Researcher: The target is a peptidase A2 domain-containing protein from a marine sediment metagenome, possibly just one domain of it: MKFPYLTLPSITPLGKTIIDKVPILKIEFKEFYLNCMIDTGAHVSMMPAEFGVAIGLNIKRGEPLLITGIDNIAIPSYIHKVEFYVGKILCKIEVAFSEKFKFPYGLLGRRDFFDMFKIHFYQSEGFFELETY

The starting binder is a nanobody: QVQLVESGGGLVQAGGSLRLSCAASGATESLNAMTWFRQAPGKEREFVAAVELIDGTTTYLPSVKGRFTISRDNAKNTVYLQMSSLKPEDTAVYYCGGKKVPSPKIYTNADYWGQGTQVTVSS

This is the structural model for those sequences.
Amino acid sequence: MKFPYLTLPSITPLGKTIIDKVPILKIEFKEFYLNCMIDTGAHVSMMPAEFGVAIGLNIKRGEPLLITGIDNIAIPSYIHKVEFYVGKILCKIEVAFSEKFKFPYGLLGRRDFFDMFKIHFYQSEGFFELETY
Amino acid sequence: QVQLVESGGGLVQAGGSLRLSCAASGATESLNAMTWFRQAPGKEREFVAAVELIDGTTTYLPSVKGRFTISRDNAKNTVYLQMSSLKPEDTAVYYCGGKKVPSPKIYTNADYWGQGTQVTVSS
Repeated sequence: MKFPYLTLPSITPLGKTIIDKVPILKIEFKEFYLNCMIDTGAHVSMMPAEFGVAIGLNIKRGEPLLITGIDNIAIPSYIHKVEFYVGKILCKIEVAFSEKFKFPYGLLGRRDFFDMFKIHFYQSEGFFELETY
Repeated sequence: QVQLVESGGGLVQAGGSLRLSCAASGATESLNAMTWFRQAPGKEREFVAAVELIDGTTTYLPSVKGRFTISRDNAKNTVYLQMSSLKPEDTAVYYCGGKKVPSPKIYTNADYWGQGTQVTVSS
């Protein structure tokens, strides 16, 4: 399955906004879609708590997890098991939901998701590919 | 926390064209999509078009598909509705809407609304 790189603004550690090419995967839930960045630098997938509420989760009933970013600020999150489709493929992964995660997209980290797909990055050509094992 | 301001409405003859604009301000980083809805006198507000702000995906009401084009200028936080081949049935107040995460498969509502702009198509 082939997917485009998209252009998104990013914020550097010094607070400067830059324009990045990012591998964005649109994942499908029953009533919703969510754009997610594929992030090899993340161990655990993350999503906005607002999205978790929209898909019917009680966020604070998940397993608590503190996530420390590059700025050494820990943000609270709650782990939930979620199910979504990539094309016709059902994915079941653990996701950390946080009210402090303010982006309109999710992050797909190495845990669970990277065990389901071989991920081929062709950034200079503007696409990436997902292949099942 | 998001303000939406529509402009560009007016009177136009059937077969004509019109471009609507919607400027967003305030906490716009929370927006995932921008939308257009319309409401004719005595009718329910109906979805017209949407654009998702991350991937540019567009969705259209079937009766306007091919005649209307939604587009955006991210640098200006502005969304446009280019309307062509206008018909008397397109006469309505057009409302800009802002939608937070997530992207719904079917657009029936919005989280933020503008004041509306009148479009009148004469025969």

Where does it sit?

Modeller: Its CDR3 loop runs alongside the target's Glu31 to Tyr33 and reaches a helix bearing Glu50, Phe51 and Ala54. CDR2 lies by the target's Leu8, Lys26 and Asn35. All structures and outcomes here are computed predictions, not experimental measurements. Numbering is sequential along each chain, with no antibody scheme.

Researcher: What about glutamate in place of the binder's Ile54, which rests against the target's Leu8, Asn35, Pro104 and Tyr105?

Modeller: That design is far inferior to the start by the score, and has no reliable pose. A charge is probably costly on this largely nonpolar patch.

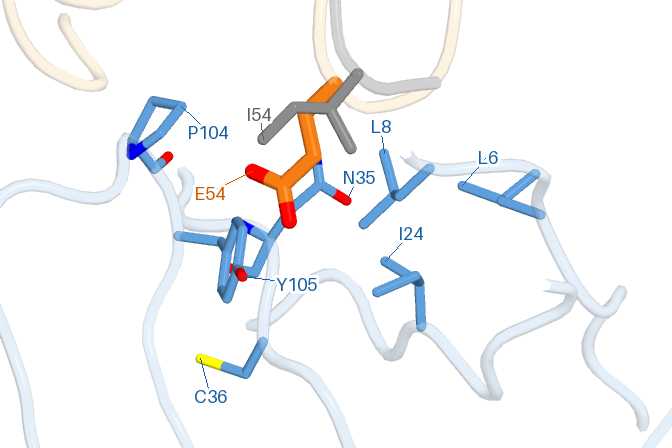
Glutamate in place of Ile54, overlaid on the earlier pose near the target's Leu8, Asn35 and Pro104, with the old side chain gray, the new orange and target residues blue. Only one of the repeated predictions is pictured each time, with dashes for its possible hydrogen bonds; the discussion ignores those that don't recur across predictions.

Researcher: The binder has its own Pro104, touching the target's Phe32. What does lysine in its place do?

Modeller: It comes out inferior. The lysine forms a salt bridge with the target's Glu28 and hydrogen bonds to the nearby backbone, but the binder's Pro102 leaves the target's Phe32, Phe51 and Ala54. The rigid proline may hold the loop in shape.

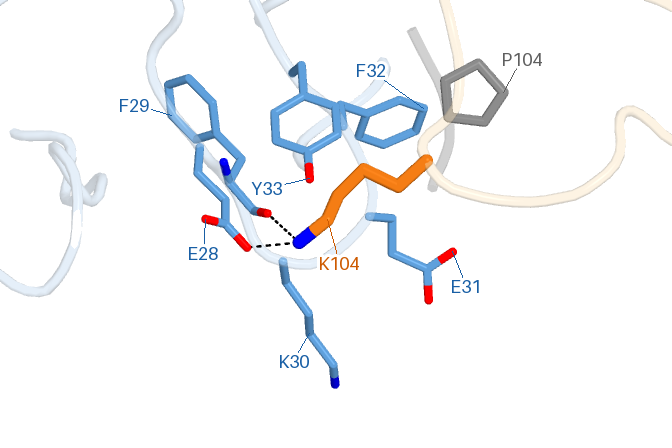
Lysine in place of the binder's Pro104, with the target's Glu28, Glu31 and Phe32.

Researcher: The binder's Asp55 pairs with the target's Lys26 and hydrogen bonds to its Asn35. And with glutamate in place of Asp55?

Modeller: By the score, it is far inferior. The salt bridge survives, but the bond to Asn35 goes and some CDR3 contacts slip. The longer side chain may fit poorly, though the contacts hardly explain so large a drop.

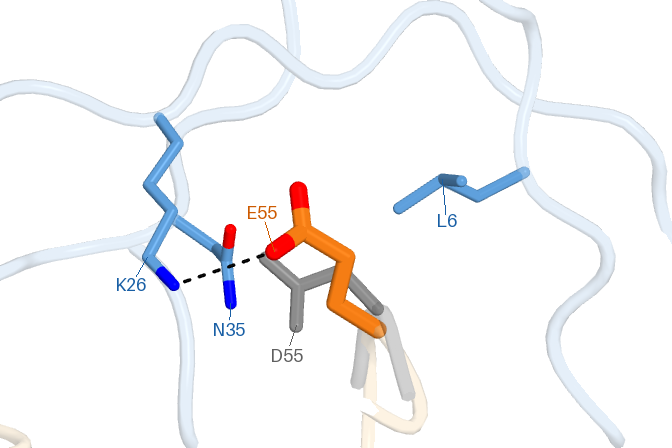
Glutamate in place of Asp55, with the target's Leu6, Lys26 and Asn35.

Researcher: Take glutamate in place of the binder's Thr57, which grazes the target's Lys26, together with proline in place of Ala110, which has no lasting target contact.

Modeller: The pair is far inferior to the start. Glu57 gains a salt bridge to Lys26, and Pro110 makes no stable contact. Proline could strain CDR3, or another acid could crowd CDR2, but the effects cannot be separated.

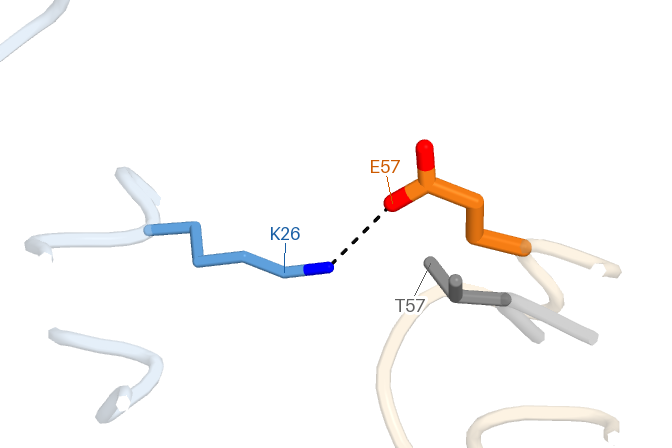
Glutamate in place of Thr57, beside the target's Lys26.

Researcher: The binder's Glu52 also forms a salt bridge with the target's Lys26. How does aspartate in place of Glu52 fare?

Modeller: The score rates it inferior. Aspartate hydrogen bonds to the target's Tyr33 instead, and the binder's Lys105 loses contact with that ring. The shorter acid seems unable to reach Lys26.

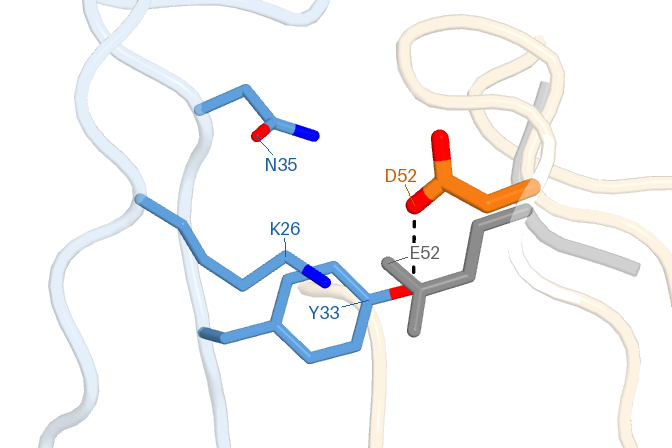
Aspartate in place of Glu52, with the target's Lys26, Tyr33 and Asn35.

Researcher: The binder's Lys105 pairs with the target's Glu28, lies against Lys30, Glu31 and Tyr33, and hydrogen bonds to the backbone from Phe29 to Glu31. What about tryptophan in place of Lys105?

Modeller: This design is far inferior. The nanobody adopts another pose, with the tryptophan against the target's Glu50. Lysine's slender chain and charged tip probably anchor the original arrangement.

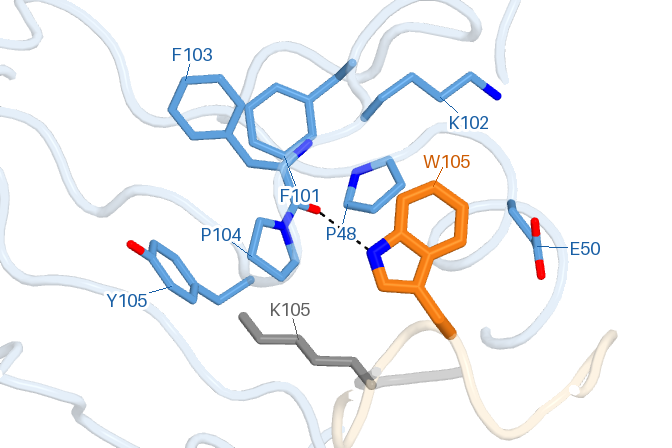
Tryptophan in place of Lys105, with the old binder overlaid on the new pose near the target's Pro48, Glu50 and Phe103.

Researcher: And isoleucine in place of the binder's Val101, which touches the target's Phe51 and Pro104?

Modeller: It is about level by the score, so the start remains the best design so far. Isoleucine keeps those contacts and adds the target's Leu34 and Pro48. There is apparently room for more carbon, but little reward.

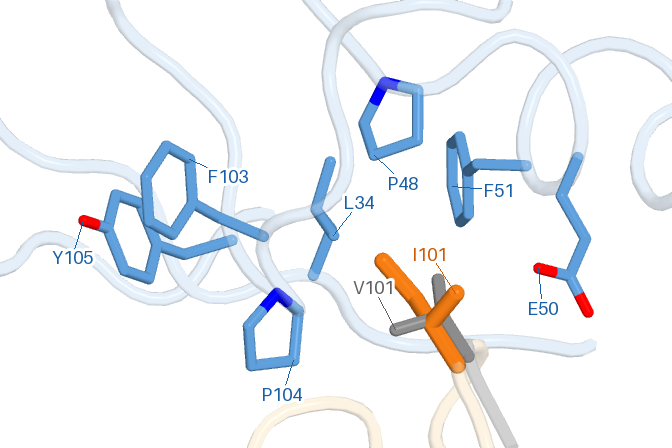
Isoleucine in place of Val101, with the target's Leu34, Pro48, Phe51 and Pro104.

Researcher: The binder's Ser103 lies against the target's Tyr33, and their backbones share a hydrogen bond. What happens with tryptophan in place of Ser103?

Modeller: The result is inferior. Both interactions persist and the ring also reaches the target's Leu34, so lost contacts are no explanation. Its bulk may be awkward here.

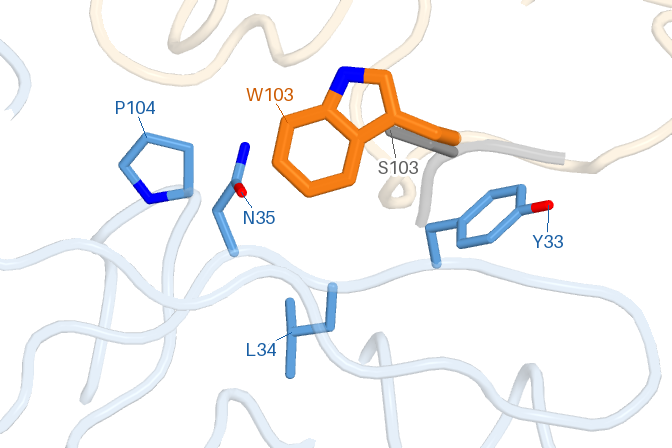
Tryptophan in place of Ser103, with the target's Tyr33, Leu34 and Asn35.

Researcher: What about tyrosine in place of the binder's Ile54, on the target's Leu8, Asn35, Pro104 and Tyr105?

Modeller: It is far inferior by the score. The pose shifts, tyrosine keeps only Leu8 and Pro104, and the binder's Asp55 loses its bond to Asn35. The patch seems to suit a compact aliphatic side chain better than a long ring.

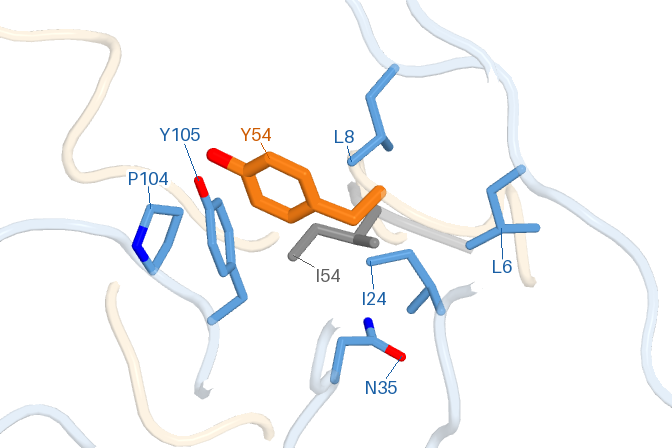
Tyrosine in place of Ile54, with the target's Leu8, Asn35, Pro104 and Tyr105.

Researcher: Consider glycine in place of that same Ile54, plus isoleucine in place of Val101, the neighbour of the target's Phe51 and Pro104.

Modeller: Together they are far inferior to the start. Ile101 again adds the target's Leu34 and Pro48, while Gly54 only brushes its Leu6, Leu8 and Asn35. Since Ile101 alone changes little, glycine is the likely cause, leaving the patch uncovered and the loop floppier.

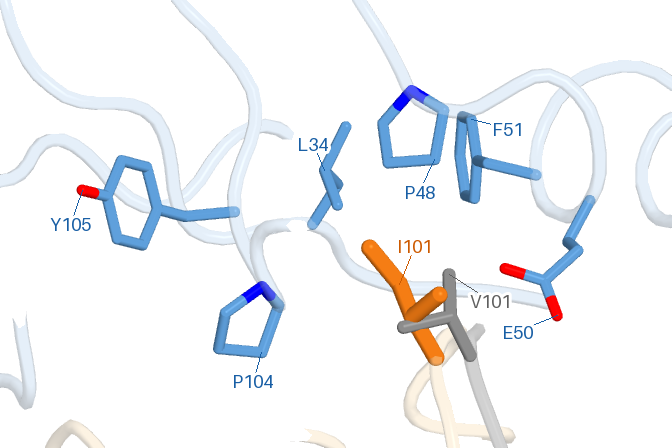
Isoleucine in place of Val101, with the target's Leu34, Pro48 and Phe51.

Researcher: And isoleucine in place of the binder's Ser103, the backbone partner of the target's Tyr33?

Modeller: That is superior by the score and becomes the best design so far. The contacts with Tyr33 remain. Elsewhere, the binder's Asn32 hydrogen bonds to the backbone of the target's Pro104, and Asp55 trades the target's Asn35 for Leu6. Isoleucine branches near the backbone and favors an extended chain, so it may steady the pairing without tryptophan's bulk.

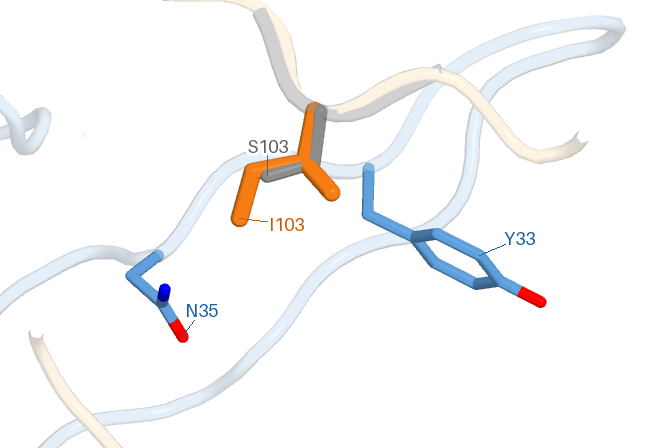
Isoleucine in place of Ser103, with the target's Tyr33 and Asn35.

Researcher: In CDR1, Glu29 only skims the target's Pro104. With Ile103 carried forward, what does leucine in place of Glu29 do?

Modeller: It gives a superior design, now the best so far, with both mutations kept. Leucine settles against the target's Pro9, although the binder's Asp55 leaves Leu6. A nonpolar contact probably serves better than a charge with no partner.

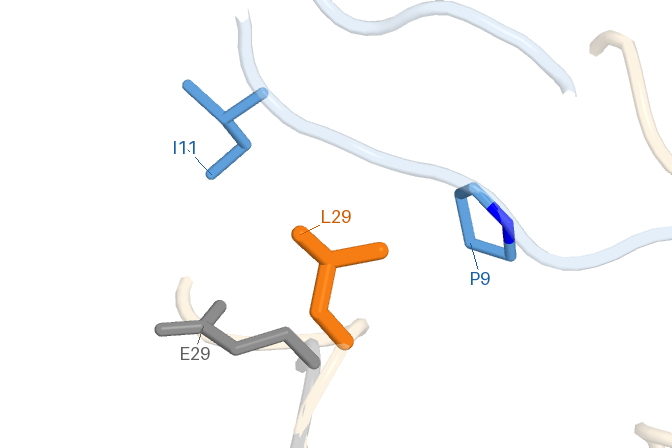
Leucine in place of Glu29, with the target's Pro9 and Ile11.

Researcher: How about leucine in place of the binder's Val101, which still touches the target's Phe51 and Pro104?

Modeller: The score is essentially unchanged, and valine stays. Leucine exchanges Phe51 for the target's Pro48, and the binder's Asn32 no longer rests on Pro104. This position seems tolerant of similar aliphatic shapes.

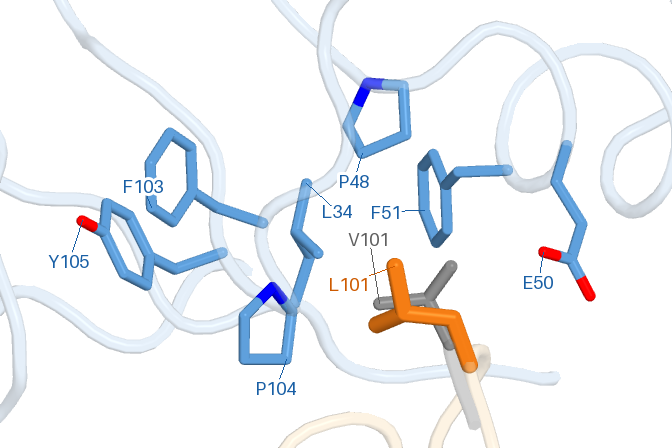
Leucine in place of Val101, with the target's Pro48, Phe51 and Pro104.

Researcher: The binder's Asp55 now has just its salt bridge to the target's Lys26. What about serine in place of Asp55?

Modeller: Against the best design so far, it is inferior. Serine scarcely reaches the target's Leu6, which the binder's Ile54 now touches. Losing the charge pair is the likely cost.

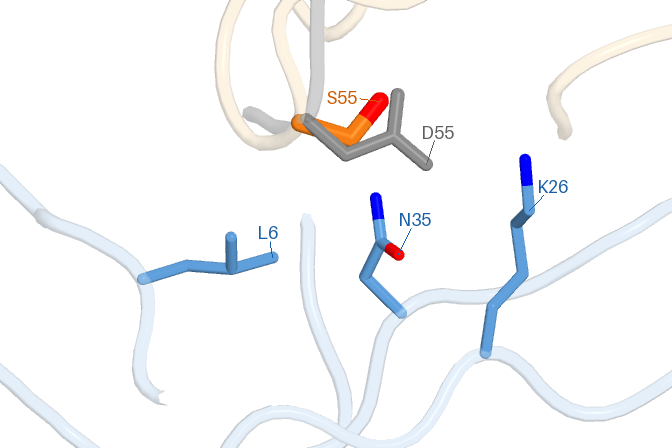
Serine in place of Asp55, with the target's Leu6, Lys26 and Asn35.

Researcher: And proline in place of Asp55, that same partner of Lys26?

Modeller: By the score, that one is far inferior. Proline lies on the target's Leu6 with no salt bridge, and the binder's Ile54 swaps its packing against Asn35 for a backbone hydrogen bond to it. Besides removing the charge, proline may distort the CDR2 turn.

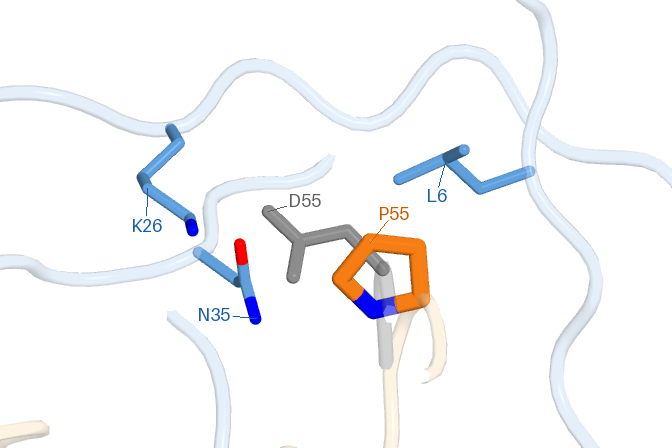
Proline in place of Asp55, with the target's Leu6, Lys26 and Asn35.

Researcher: Suppose arginine in place of Asp55, opposite the target's Lys26, comes with valine in place of Ile103, against its Tyr33.

Modeller: The combination is inferior. Valine keeps the Tyr33 contacts. Arginine stretches along the target's Leu6, Lys26 and Tyr33, hydrogen bonding to Asn35 and the Ile24 backbone. But the binder's Glu52 also loses its bridge to Lys26, and Lys105 packs less fully. Reversing the charge beside Lys26 is a plausible cause, though neither mutation is isolated.

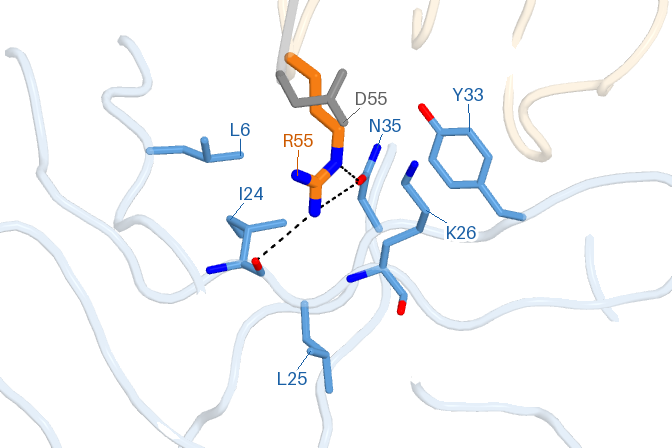
Arginine in place of Asp55, with the target's Ile24, Lys26, Tyr33 and Asn35.

Researcher: What about leucine in place of the binder's Lys105, which pairs with the target's Glu28 and bonds to the adjoining loop backbone?

Modeller: It proves far inferior, and no pose is predicted with confidence. Like tryptophan, leucine lacks the positive tip that acid and backbone oxygens favor, which suggests nonpolar contact cannot replace it.

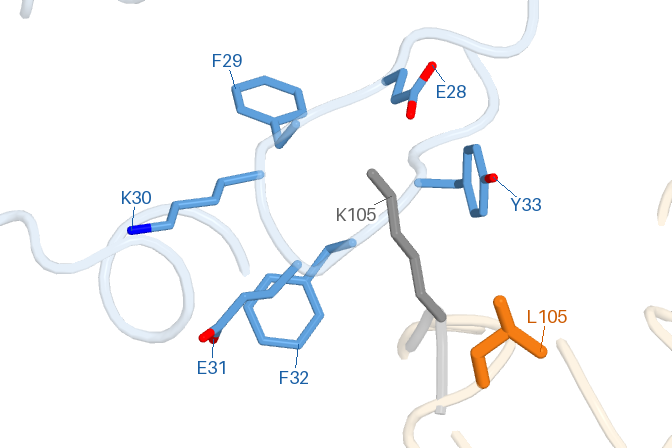
Leucine in place of Lys105, overlaid on the earlier pose near the target's Glu28, Phe29, Lys30 and Glu31.

Researcher: The binder's Ser30 grazes the target's Pro104, and its Pro102 sits against the target's Phe32, Phe51 and Ala54. What about tryptophan in place of Ser30 with tyrosine in place of Pro102?

Modeller: This design is superior by the score, and both mutations are kept. Trp30 covers the target's Lys102, Phe103 and Pro104, while Tyr102 keeps proline's partners. The binder's Asn32 and Val101 come off the target's Pro104, and its Asp111 ends up near the like-charged Glu50. Broader aromatic packing probably outweighs these costs, but neither mutation can be credited alone.

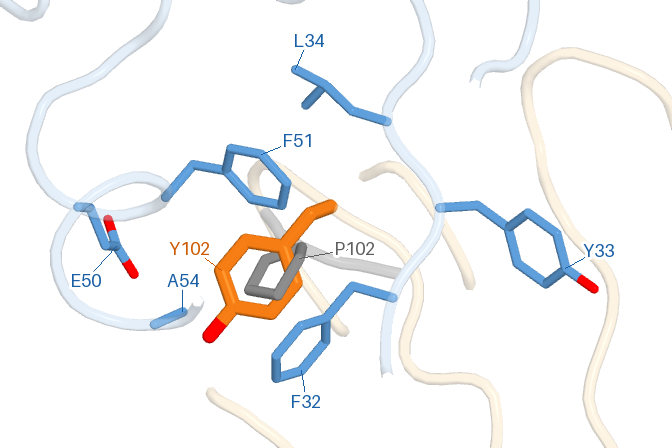
Tyrosine in place of Pro102, with the target's Phe32, Phe51 and Ala54.

Researcher: Which design is best overall?

Modeller: That one, carrying Leu29, Trp30, Tyr102 and Ile103. It is far superior to the start by the score, and its interface is predicted with confidence. Its sequence is: QVQLVESGGGLVQAGGSLRLSCAASGATLWLNAMTWFRQAPGKEREFVAAVELIDGTTTYLPSVKGRFTISRDNAKNTVYLQMSSLKPEDTAVYYCGGKKVYIPKIYTNADYWGQGTQVTVSS

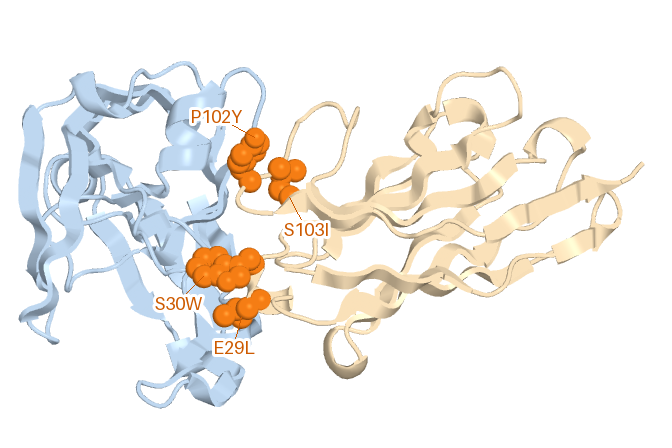
The whole final complex, with the target pale blue, the binder pale orange and side chains that differ from the start as orange spheres.

Researcher: So what does this target want from a binder?

Modeller: The predictions favor precisely placed charges: lysine at binder position 105 for the target's Glu28 and neighbouring backbone, and glutamate at 52 with aspartate at 55 for its Lys26. Length seems to matter as well as charge. The binder's Lys100 also pairs with the target's Glu50, though it is never varied.

Around these, they favor nonpolar side chains of suitable size. That means isoleucine at 54 against the target's Leu8 and Asn35, isoleucine at 103 along its Tyr33, leucine at 29 on its Pro9 and Ile11, and proline at 104 against its Phe32. Tryptophan at 30, over the target's Lys102 to Pro104, and tyrosine at 102, among its Phe32, Phe51 and Ala54, are supported only as a pair. Valine, isoleucine and leucine serve about equally at 101.

They disfavor nonpolar replacements for the binder's Lys105, changes to its acids at 52 and 55, an acid, a large ring or glycine at 54, and tryptophan at 103. An added contact or salt bridge is no assurance of better predicted binding, especially when existing contacts slip to make room for it.